Our target was proteasome assembly chaperone 1 from Agaricomycetidae fungi, possibly a single domain of the full protein. Its site was a largely nonpolar surface made of helices, a strand and neighbouring loops.

The target sequence: MDIDPLADTVPPRHAVESDEEEDEYNPLQPQSSIPKPVDVQLVGDLAPVPAAGLLVASGALAKFWARGANLGEQIAAVMVDKIQVGLLFRPSWTKSVVLISEVTTRLPLWAMHPYARAVLDALQPSNVALLDTYAVSAYIAEERTAYSDAPLRYLCTDGPGPAFTSSAQPFAPPNLVQATSAAFLALRAQRSAAATLVLVPAPHIAPPAPRVLEPSSFAHLADDPVAWAPALVRTAHALSFAALAEPGKDAAWTAPAPEKAHPAAQEQRKRPTEFGMYI

We began with this 70-residue helical minibinder: MKEDDILVILLQAGFGLESVKEAIKSFSKEELEQMIKDLKEYLKHKPDSQYAENVKEAKKIIEERLKELE

A model of the two together, with the target as the first chain:
């Protein structure tokens, strides 16, 4: 039965229509309104556990940062409802585990907390650092800042170390972190454990979190910056490892060569969806 | 950075409302009042945000908790 009106004249009950679409035309499902559990599994060799530290790098920034980080071979995956969302590494230059999260597959809001919980429970890290972005144009402040002048920002469950106050500014109210990084921070805070979020300025507002979990969509990468400022990313790297109690890791990150403008993508009429991991 | 600024930011809408309920159990009356003020300011700046309804519900949950502390 097709209820889609021909004209986009009135989206009268956006939340209600979205809820019906979220229920997916299955109001008669026997499981009623009880939310289905989210299945999160870490698959691979996690040893040693407890981890000395955990760095979670997310999204397009993680893709860029990873190219310069010499991560070595992937040791494990984080699977959400049997879809790979995160890749785990143990780089030789750090005692910390590195999670490269949500590069090709983004989490819906309802999966962010179970994902973060499963990662923290499995790895039991002593220290957590989170590397993510904030959209400069969406940042609420008394004075507007051009993207080219936008600072690194941070959010800590405990007070920041001295390196933070000289190299970054706080991520201040009333601004919200509306990403999986907030779930990690909230869980660490609830457990009286330390975590630090380092935020690199981004020029575009990210697309909304998806409503469902599906394998790779290039839509969340369409507005990524062509190039990140290497000096800012190097500073964010240094701050992240200071928060992991591993200062002096600056040399472990080398700015990757600029990516070519997308000549192959411009020549293709449509990217295959299975190519999500090759951008 | 002040501890109450961090606690308010950590209770951001963007994850499930059950996490908000659990996280705020340890907050003081003053922290809850500050969180309500910050969420009101967010809604003032971002009334059409894709997250605005979740923020309104989080604010309501925090207001209910604040009344429990009176």
């Amino acid at each position: 039965m097709d209820i889609d009106p021909l004209a986009d004249t009135v989206p009268p009950r956006h939340a209600v229509e979205s809820d019906e679409e979220e229920d997916e035309y299955n109001p008669l499902q026997p499981q009623s309104s009880i939310p289905k559990p989210v299945d999160v599994q870490l698959v691979g060799d996690l040893a040693p556990v407890p981890a000395a530290g955990l760095l979670v790098a997310s999204g397009a920034l993680a893709k860029f940062w990873a190219r310069g980080a010499n991560l070595g071979e992937q040791i494990a995956a984080v699977m959400v409802d049997k879809i790979q969302v995160g890749l785990l590494f143990r780089p030789s230059w750090t005692k910390s585990v590195v999670l490269i999260s949500e590069v090709t597959t983004r989490l819906p809001l309802w999966a962010m907390h179970p994902y973060a919980r499963a990662v923290l429970d499995a790895l039991q890290p002593s220290n957590v650092a989170l590397l993510d972005t904030y959209a400069v144009s969406a940042y609420i402040a008394e004075e507007r800042t051009a993207y080219s002048d936008a600072p690194l920002r941070y959010l800590c469950t405990d007070g920041p170390g001295p390196a933070f106050t000289s190299s970054a500014q706080p991520f201040a109210p009333p601004n919200l972190v509306q990403a999986t990084s907030a779930a990690f921070l909230a869980l660490r805070a609830q457990r009286s454990a330390a975590a630090t979020l380092v935020l690199v300025p981004a020029p575009h507002i990210a697309p909304p979190a998806p409503r469902v979990l599906e394998p790779s969509s290039f839509a969340h990468l369409a507005d990524d910056p062509v190039a990140w400022a290497p000096a800012l990313v190097r500073t964010a790297h240094a701050l992240s490892f200071a928060a992991l109690a591993e200062p002096g890791k600056d040399a472990a990150w080398t700015a990757p060569a600029p990516e070519k403008a997308h000549p192959a993508a411009q020549e293709q009429r449509k990217r295959p969806t299975e190519f999500g991991m090759y951008i | 950075m002040k501890e109450d600024d961090i606690l308010v930011i950590l209770l951001q809408a963007g994850f499930g409302l059950e996490s908000v309920k659990e996280a705020i159990k340890s907050f003081s009356k003053e922290e809850l009042e500050q969180m309500i003020k910050d969420l009101k300011e967010y809604l003032k700046h971002k009334p059409d945000s894709q997250y605005a309804e979740n923020v309104k519900e989080a604010k309501k949950i925090i207001e209910e908790r604040l009344k429990e502390l009176e």

At the outset, the binder's first helix lay against target Leu155 and Leu176, its third helix against Ile140, Pro174 and Leu176, and its fourth against Leu109 and Gln178. All structures and effects on binding here were computed by a structure prediction model, and none was measured. A script chose the substitutions, making each design from the best so far, which I will call the incumbent.

## Design 1: D5P

The D5P change was predicted to be about neutral for binding. Asp5, in the binder's first helix, had no consistent contact with the target, and proline only grazed target Leu155. The pose shifted, and hydrogen bonds from binder Gln12 to the target's Asn175 backbone and from binder Ser19 to target His113 disappeared. Proline was probably tolerated because the position lay near the start of the helix. The starting design remained the incumbent.

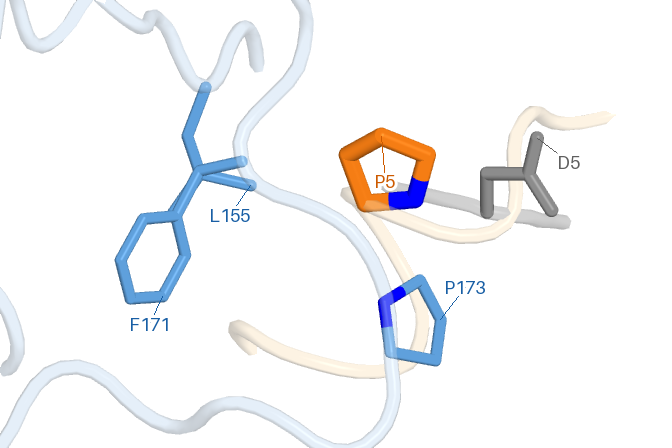
D5P is shown near target Leu155, Phe171 and Pro173, with the old side chain gray, the new one orange and target residues blue. In every panel, a dashed line is a polar contact in that particular model; the text goes by what most predictions agree on, which may be fewer bonds.

## Design 2: M1S+Q50M

Bearing M1S+Q50M, the binder was predicted to bind with essentially unchanged strength. Neither residue at its N-terminus engaged the target, and in the loop before the fourth helix, Met50 rested on target Pro208 as Gln50 had. The pose moved, and binder Ser19 again lost its bond to target His113. With no new partner for either substitution, the tie was unsurprising, and neither was kept.

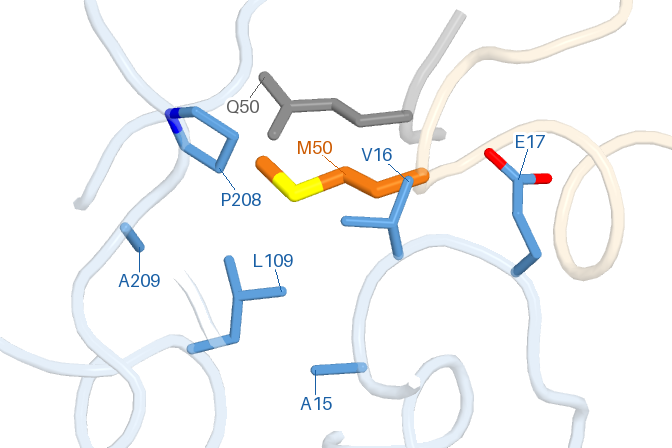
Q50M is shown with target residues including Leu109, Pro208 and Ala209.

## Design 3: D38W

Upon D38W, the complex was predicted to form far more readily. Asp38, in the binder's third helix, had only brushed target Pro173 and Pro174, whereas tryptophan packed against Pro173. Proline rings offer a carboxylate little but make good partners for an aromatic face, which likely explains the gain. Although the pose shifted and binder Gln12 lost its bond to the target's Asn175 backbone, this design became the incumbent.

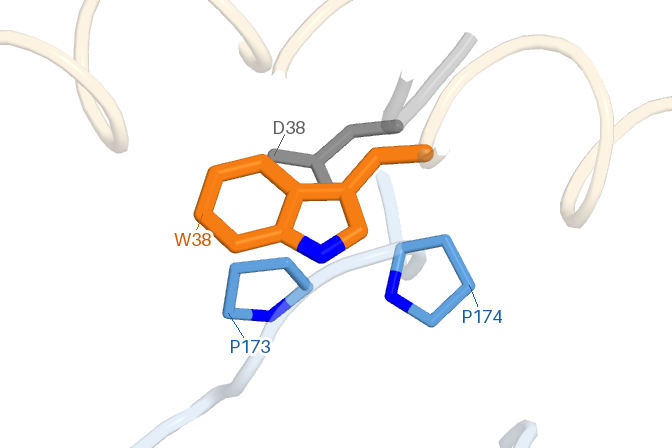
D38W is shown beside target Pro173 and Pro174.

## Design 4: L7I

The L7I change hurt predicted binding. Leu7, in the binder's first helix, had lain against target Leu155 and Pro173; isoleucine made no lasting contact, and the binder took a different pose. The two side chains are isomers, but isoleucine branches closer to the backbone, so shape may have mattered as well as hydrophobicity. Leu7 stayed.

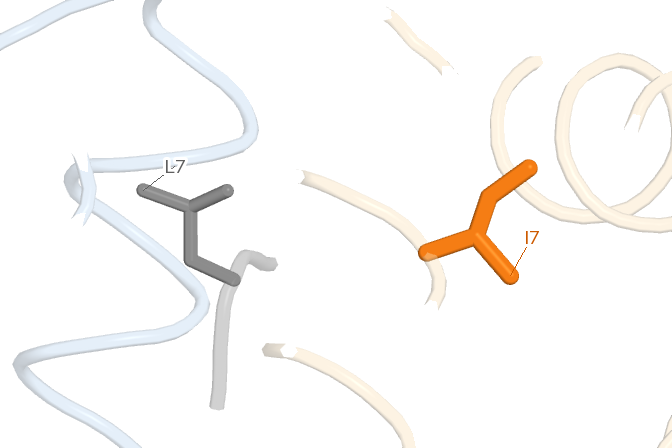
L7I is shown with the old binder laid onto the new pose, and no target residue is close enough to be drawn.

## Design 5: W38L

Bearing the W38L substitution, the binder was expected to bind far less strongly. Leucine gave up tryptophan's packing on target Pro173 and merely skimmed Pro173 and Pro174, much as aspartate had. In the shifted pose, binder Ile9 reached target Cys156 and Thr157, while binder Phe15 left target Leu109. Being nonpolar was apparently not enough at position 38, which seemed to need the broad ring. Trp38 was retained.

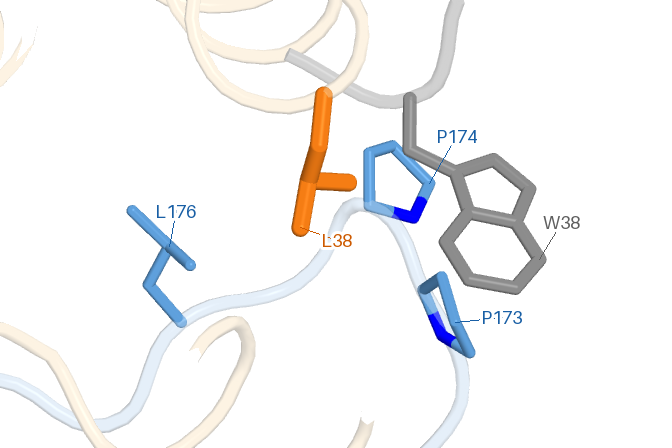
W38L is shown with target Pro173, Pro174 and Leu176.

## Design 6: L11S

Upon L11S, the modelled complex formed far more readily. Leu11, in the binder's first helix, had packed on target Leu155 and Val177. Serine touched Leu176 and Val177 and made a hydrogen bond to the Val177 backbone. As the pose adjusted, binder Gln12 bonded to target His113 and binder Tyr42 settled against target Gln178.

So even on a nonpolar surface, there was backbone available to pair with. A small hydroxyl side chain probably satisfied it while letting the helix seat better. This design took over as incumbent, carrying D38W+L11S.

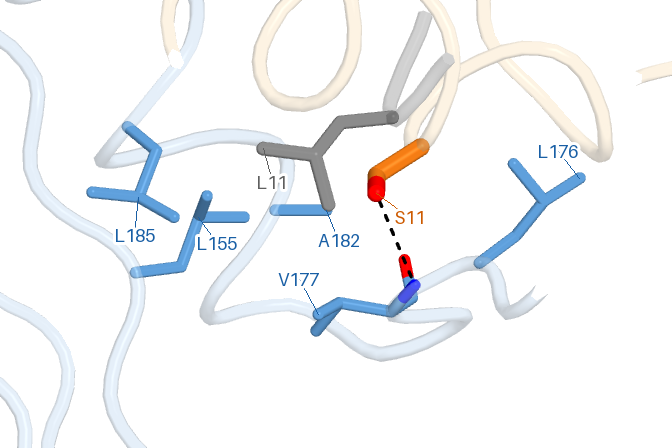
L11S is shown with target Leu155, Leu176, Val177, Ala182 and Leu185.

## Design 7: F15Q

The F15Q change was computed to hurt binding. From the loop after the binder's first helix, Phe15 had covered target Leu109, Met112, His113, Ala182 and Ala183. Glutamine kept only Met112 and added a hydrogen bond to the Ala179 backbone. That bond apparently could not repay the loss of so much packing, and Phe15 stayed.

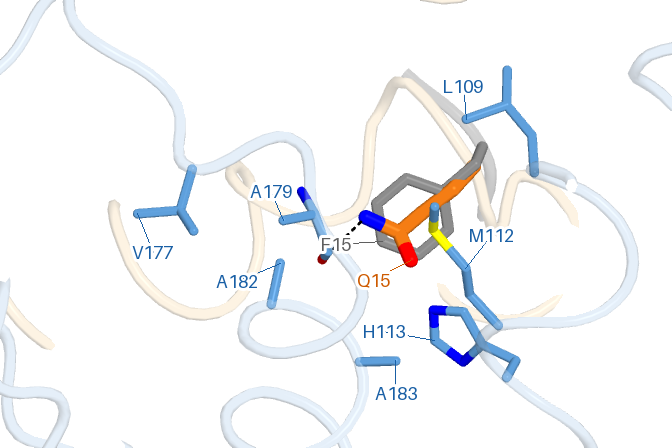
F15Q is shown among target residues including Leu109, Met112, His113, Ala179 and Ala182.

## Design 8: V8F

With V8F, the binder was predicted to hold the target less strongly. Val8, in its first helix, had fitted against target Leu155, Thr157 and Leu185. Phenylalanine kept Leu155 but otherwise turned to Phe171, Ala172, Pro173 and Asn175. The pose shifted, and binder Leu7 lost target Leu155, Phe171 and Ala172. The larger ring seemed to displace its own neighbour, so the incumbent stood.

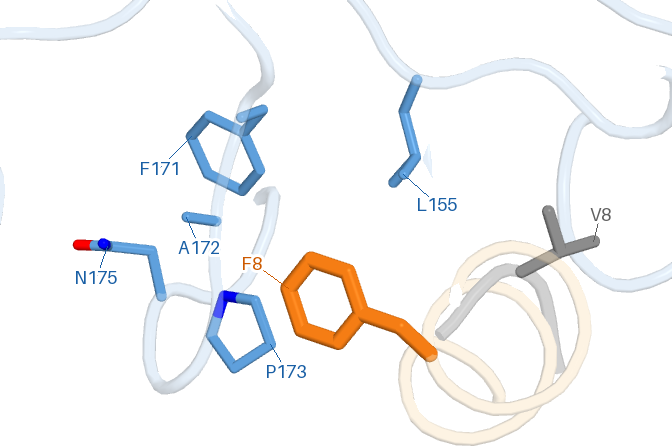
V8F is shown with target Leu155, Phe171, Ala172, Pro173 and Asn175, the old binder laid onto the new pose.

## Design 9: Y51Q

Upon Y51Q, the complex was expected to form much less readily. Tyr51, in the binder's fourth helix, had packed on target Leu109 and Gln178 and hydrogen-bonded to the Gln178 backbone. Glutamine still touched and bonded to Gln178, but lost both the backbone bond and Leu109. The pose moved, pulling binder Leu7 off target Ala172 and Pro173 and breaking the bond from binder Gln12 to target His113. A flexible amide seemed a poor stand-in for tyrosine, and it was discarded.

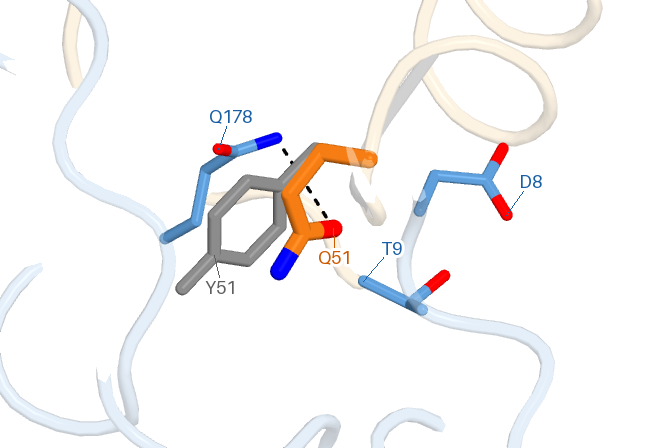
Y51Q is shown with target Asp8, Thr9 and Gln178, the old binder laid onto the new pose.

## Design 10: L39W+Y42H

The L39W+Y42H change weakened predicted binding. Both positions lay in the binder's third helix. Trp39, like Leu39, made only glancing contact with target Leu176. His42 kept tyrosine's packing on Leu176, but exchanged the packing and hydrogen bond at Gln178 for contact with Pro174 and a bond to its backbone. The first helix also slid, with binder Ile9 gaining target Leu155 as binder Asp4 and Leu7 lost it. Leaving Gln178 may have been costly, but the substitutions were not tested separately. Neither was carried forward.

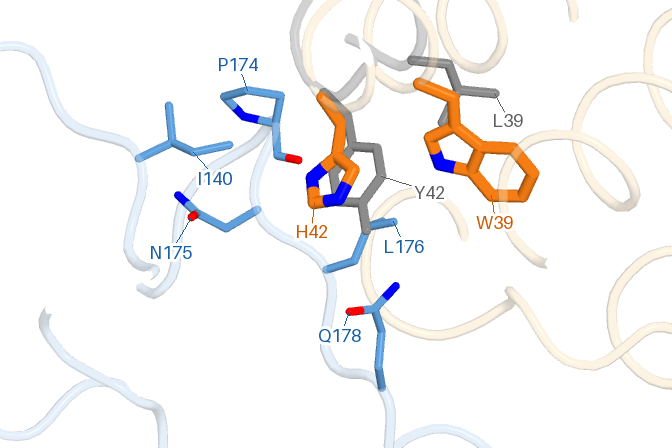
L39W+Y42H is shown with target Ile140, Pro174, Asn175, Leu176 and Gln178.

## Design 11: S19F+K46H

Bearing S19F+K46H, the binder was predicted to bind more strongly. In its second helix, Ser19 had hydrogen-bonded to target Gln190, whereas phenylalanine packed across His113, Ala186 and Gln190. In the loop after the third helix, His46 reproduced the contacts of Lys46, resting on target Ala138 and Ile140 and bonding to the Ala138 backbone. Binder Val8 also gained target Ala186, and binder Gln12 added packing on target His113 and a bond to the Ala182 backbone.

The extra surface covered by Phe19 was a plausible cause, although no design isolated it. Both substitutions entered the new incumbent.

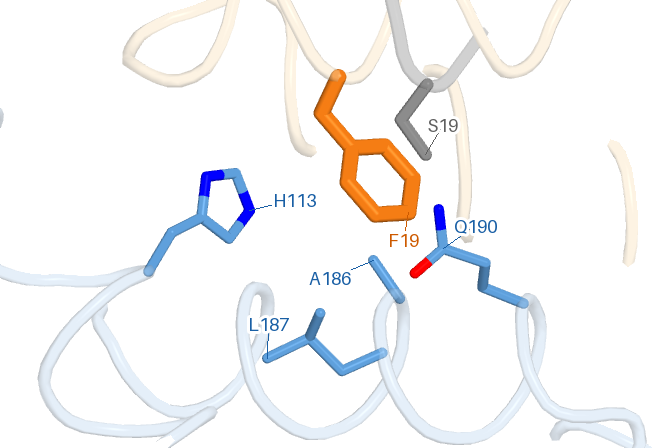
S19F is shown against target His113, Ala186, Leu187 and Gln190.

## Design 12: Y51F

Upon Y51F, the modelled complex formed far less readily. Only a hydroxyl was removed from the binder: the ring still packed on target Leu109 and Gln178, but the bond to the Gln178 backbone was gone. The pose shifted, with binder Asp4 and Leu7 leaving target Leu155 and binder Ile9 moving onto target Thr157 and Leu185. Taken with Y51Q, this suggested that the ring positioned the hydroxyl for a bond that steadied the whole interface. Tyr51 was kept.

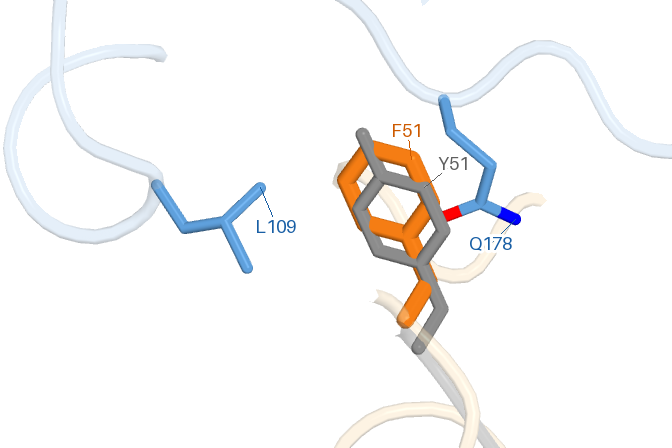
Y51F is shown beside target Leu109 and Gln178.

## Design 13: V8L+Y51K

The V8L+Y51K change was predicted to hurt binding badly. Binder Val8 had packed on target Leu155, Leu185 and Ala186, but leucine found no stable partner. Lys51 lost tyrosine's hold on target Leu109 and Gln178 and only grazed Pro174 and Leu176, in a different pose altogether. The result fitted the earlier losses at both positions, though I cannot divide the blame between them. The incumbent was unchanged.

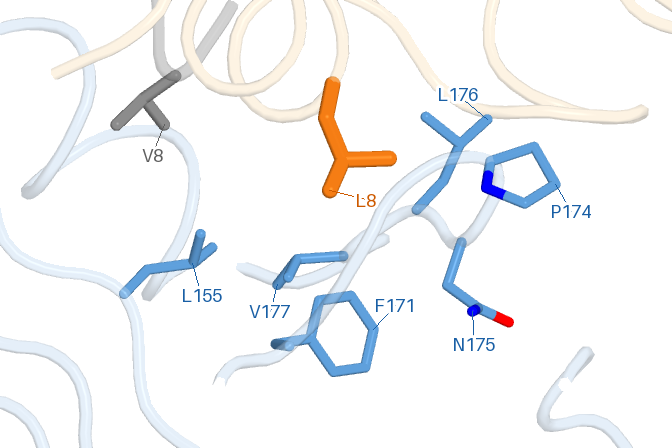
V8L is shown with target residues including Leu155, Phe171, Pro174 and Leu176, the old binder laid onto the new pose.

## Design 14: G16P

With G16P, the binder's computed binding was far weaker. Gly16, in the loop between its first two helices, had just brushed target His113. The binder adopted another pose, leaving proline in faint contact with target Leu176, Val177 and Gln178. Such slight contacts did not explain the loss; proline's rigid backbone may have disturbed the turn that placed binder Phe15 and Phe19. The substitution was rejected.

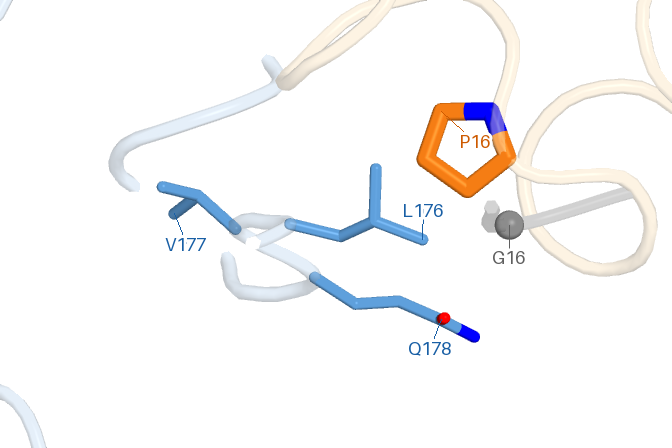
G16P is shown near target Leu176, Val177 and Gln178, with the old binder laid onto the new pose.

## What the target wanted

The best design overall was design 11, carrying L11S+S19F+D38W+K46H. It had a confidently modelled interface and was predicted to bind far better than the starting design.

Its sequence: MKEDDILVILSQAGFGLEFVKEAIKSFSKEELEQMIKWLKEYLKHHPDSQYAENVKEAKKIIEERLKELE

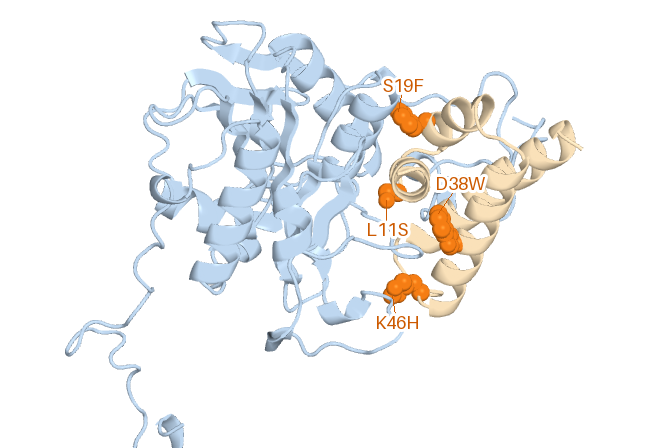
The whole final complex is shown with the target pale blue, the binder pale orange and the side chains that differ from the start as orange spheres.

The predictions favored broad aromatic side chains on the binder: Trp38 against target Pro173 and Pro174, Phe15 on the patch around Leu109, Met112 and Ala182, and probably Phe19 over His113, Ala186 and Gln190. Around target Leu155, they favored the aliphatic fit of binder Leu7 and Val8.

They also favored hydroxyls placed to meet the target's backbone, with binder Ser11 bonding to Val177 and binder Tyr51 to Gln178. Binder Gln12 and Tyr42 supported these with bonds to target His113 and Gln178, respectively. Positions 1, 5 and 50 seemed tolerant of the changes tried.

On this computed evidence, I would avoid extra bulk at binder position 8, isoleucine at 7, proline at 16 and smaller, nonaromatic residues at 15 or 38, and I would keep both the ring and the hydroxyl of Tyr51.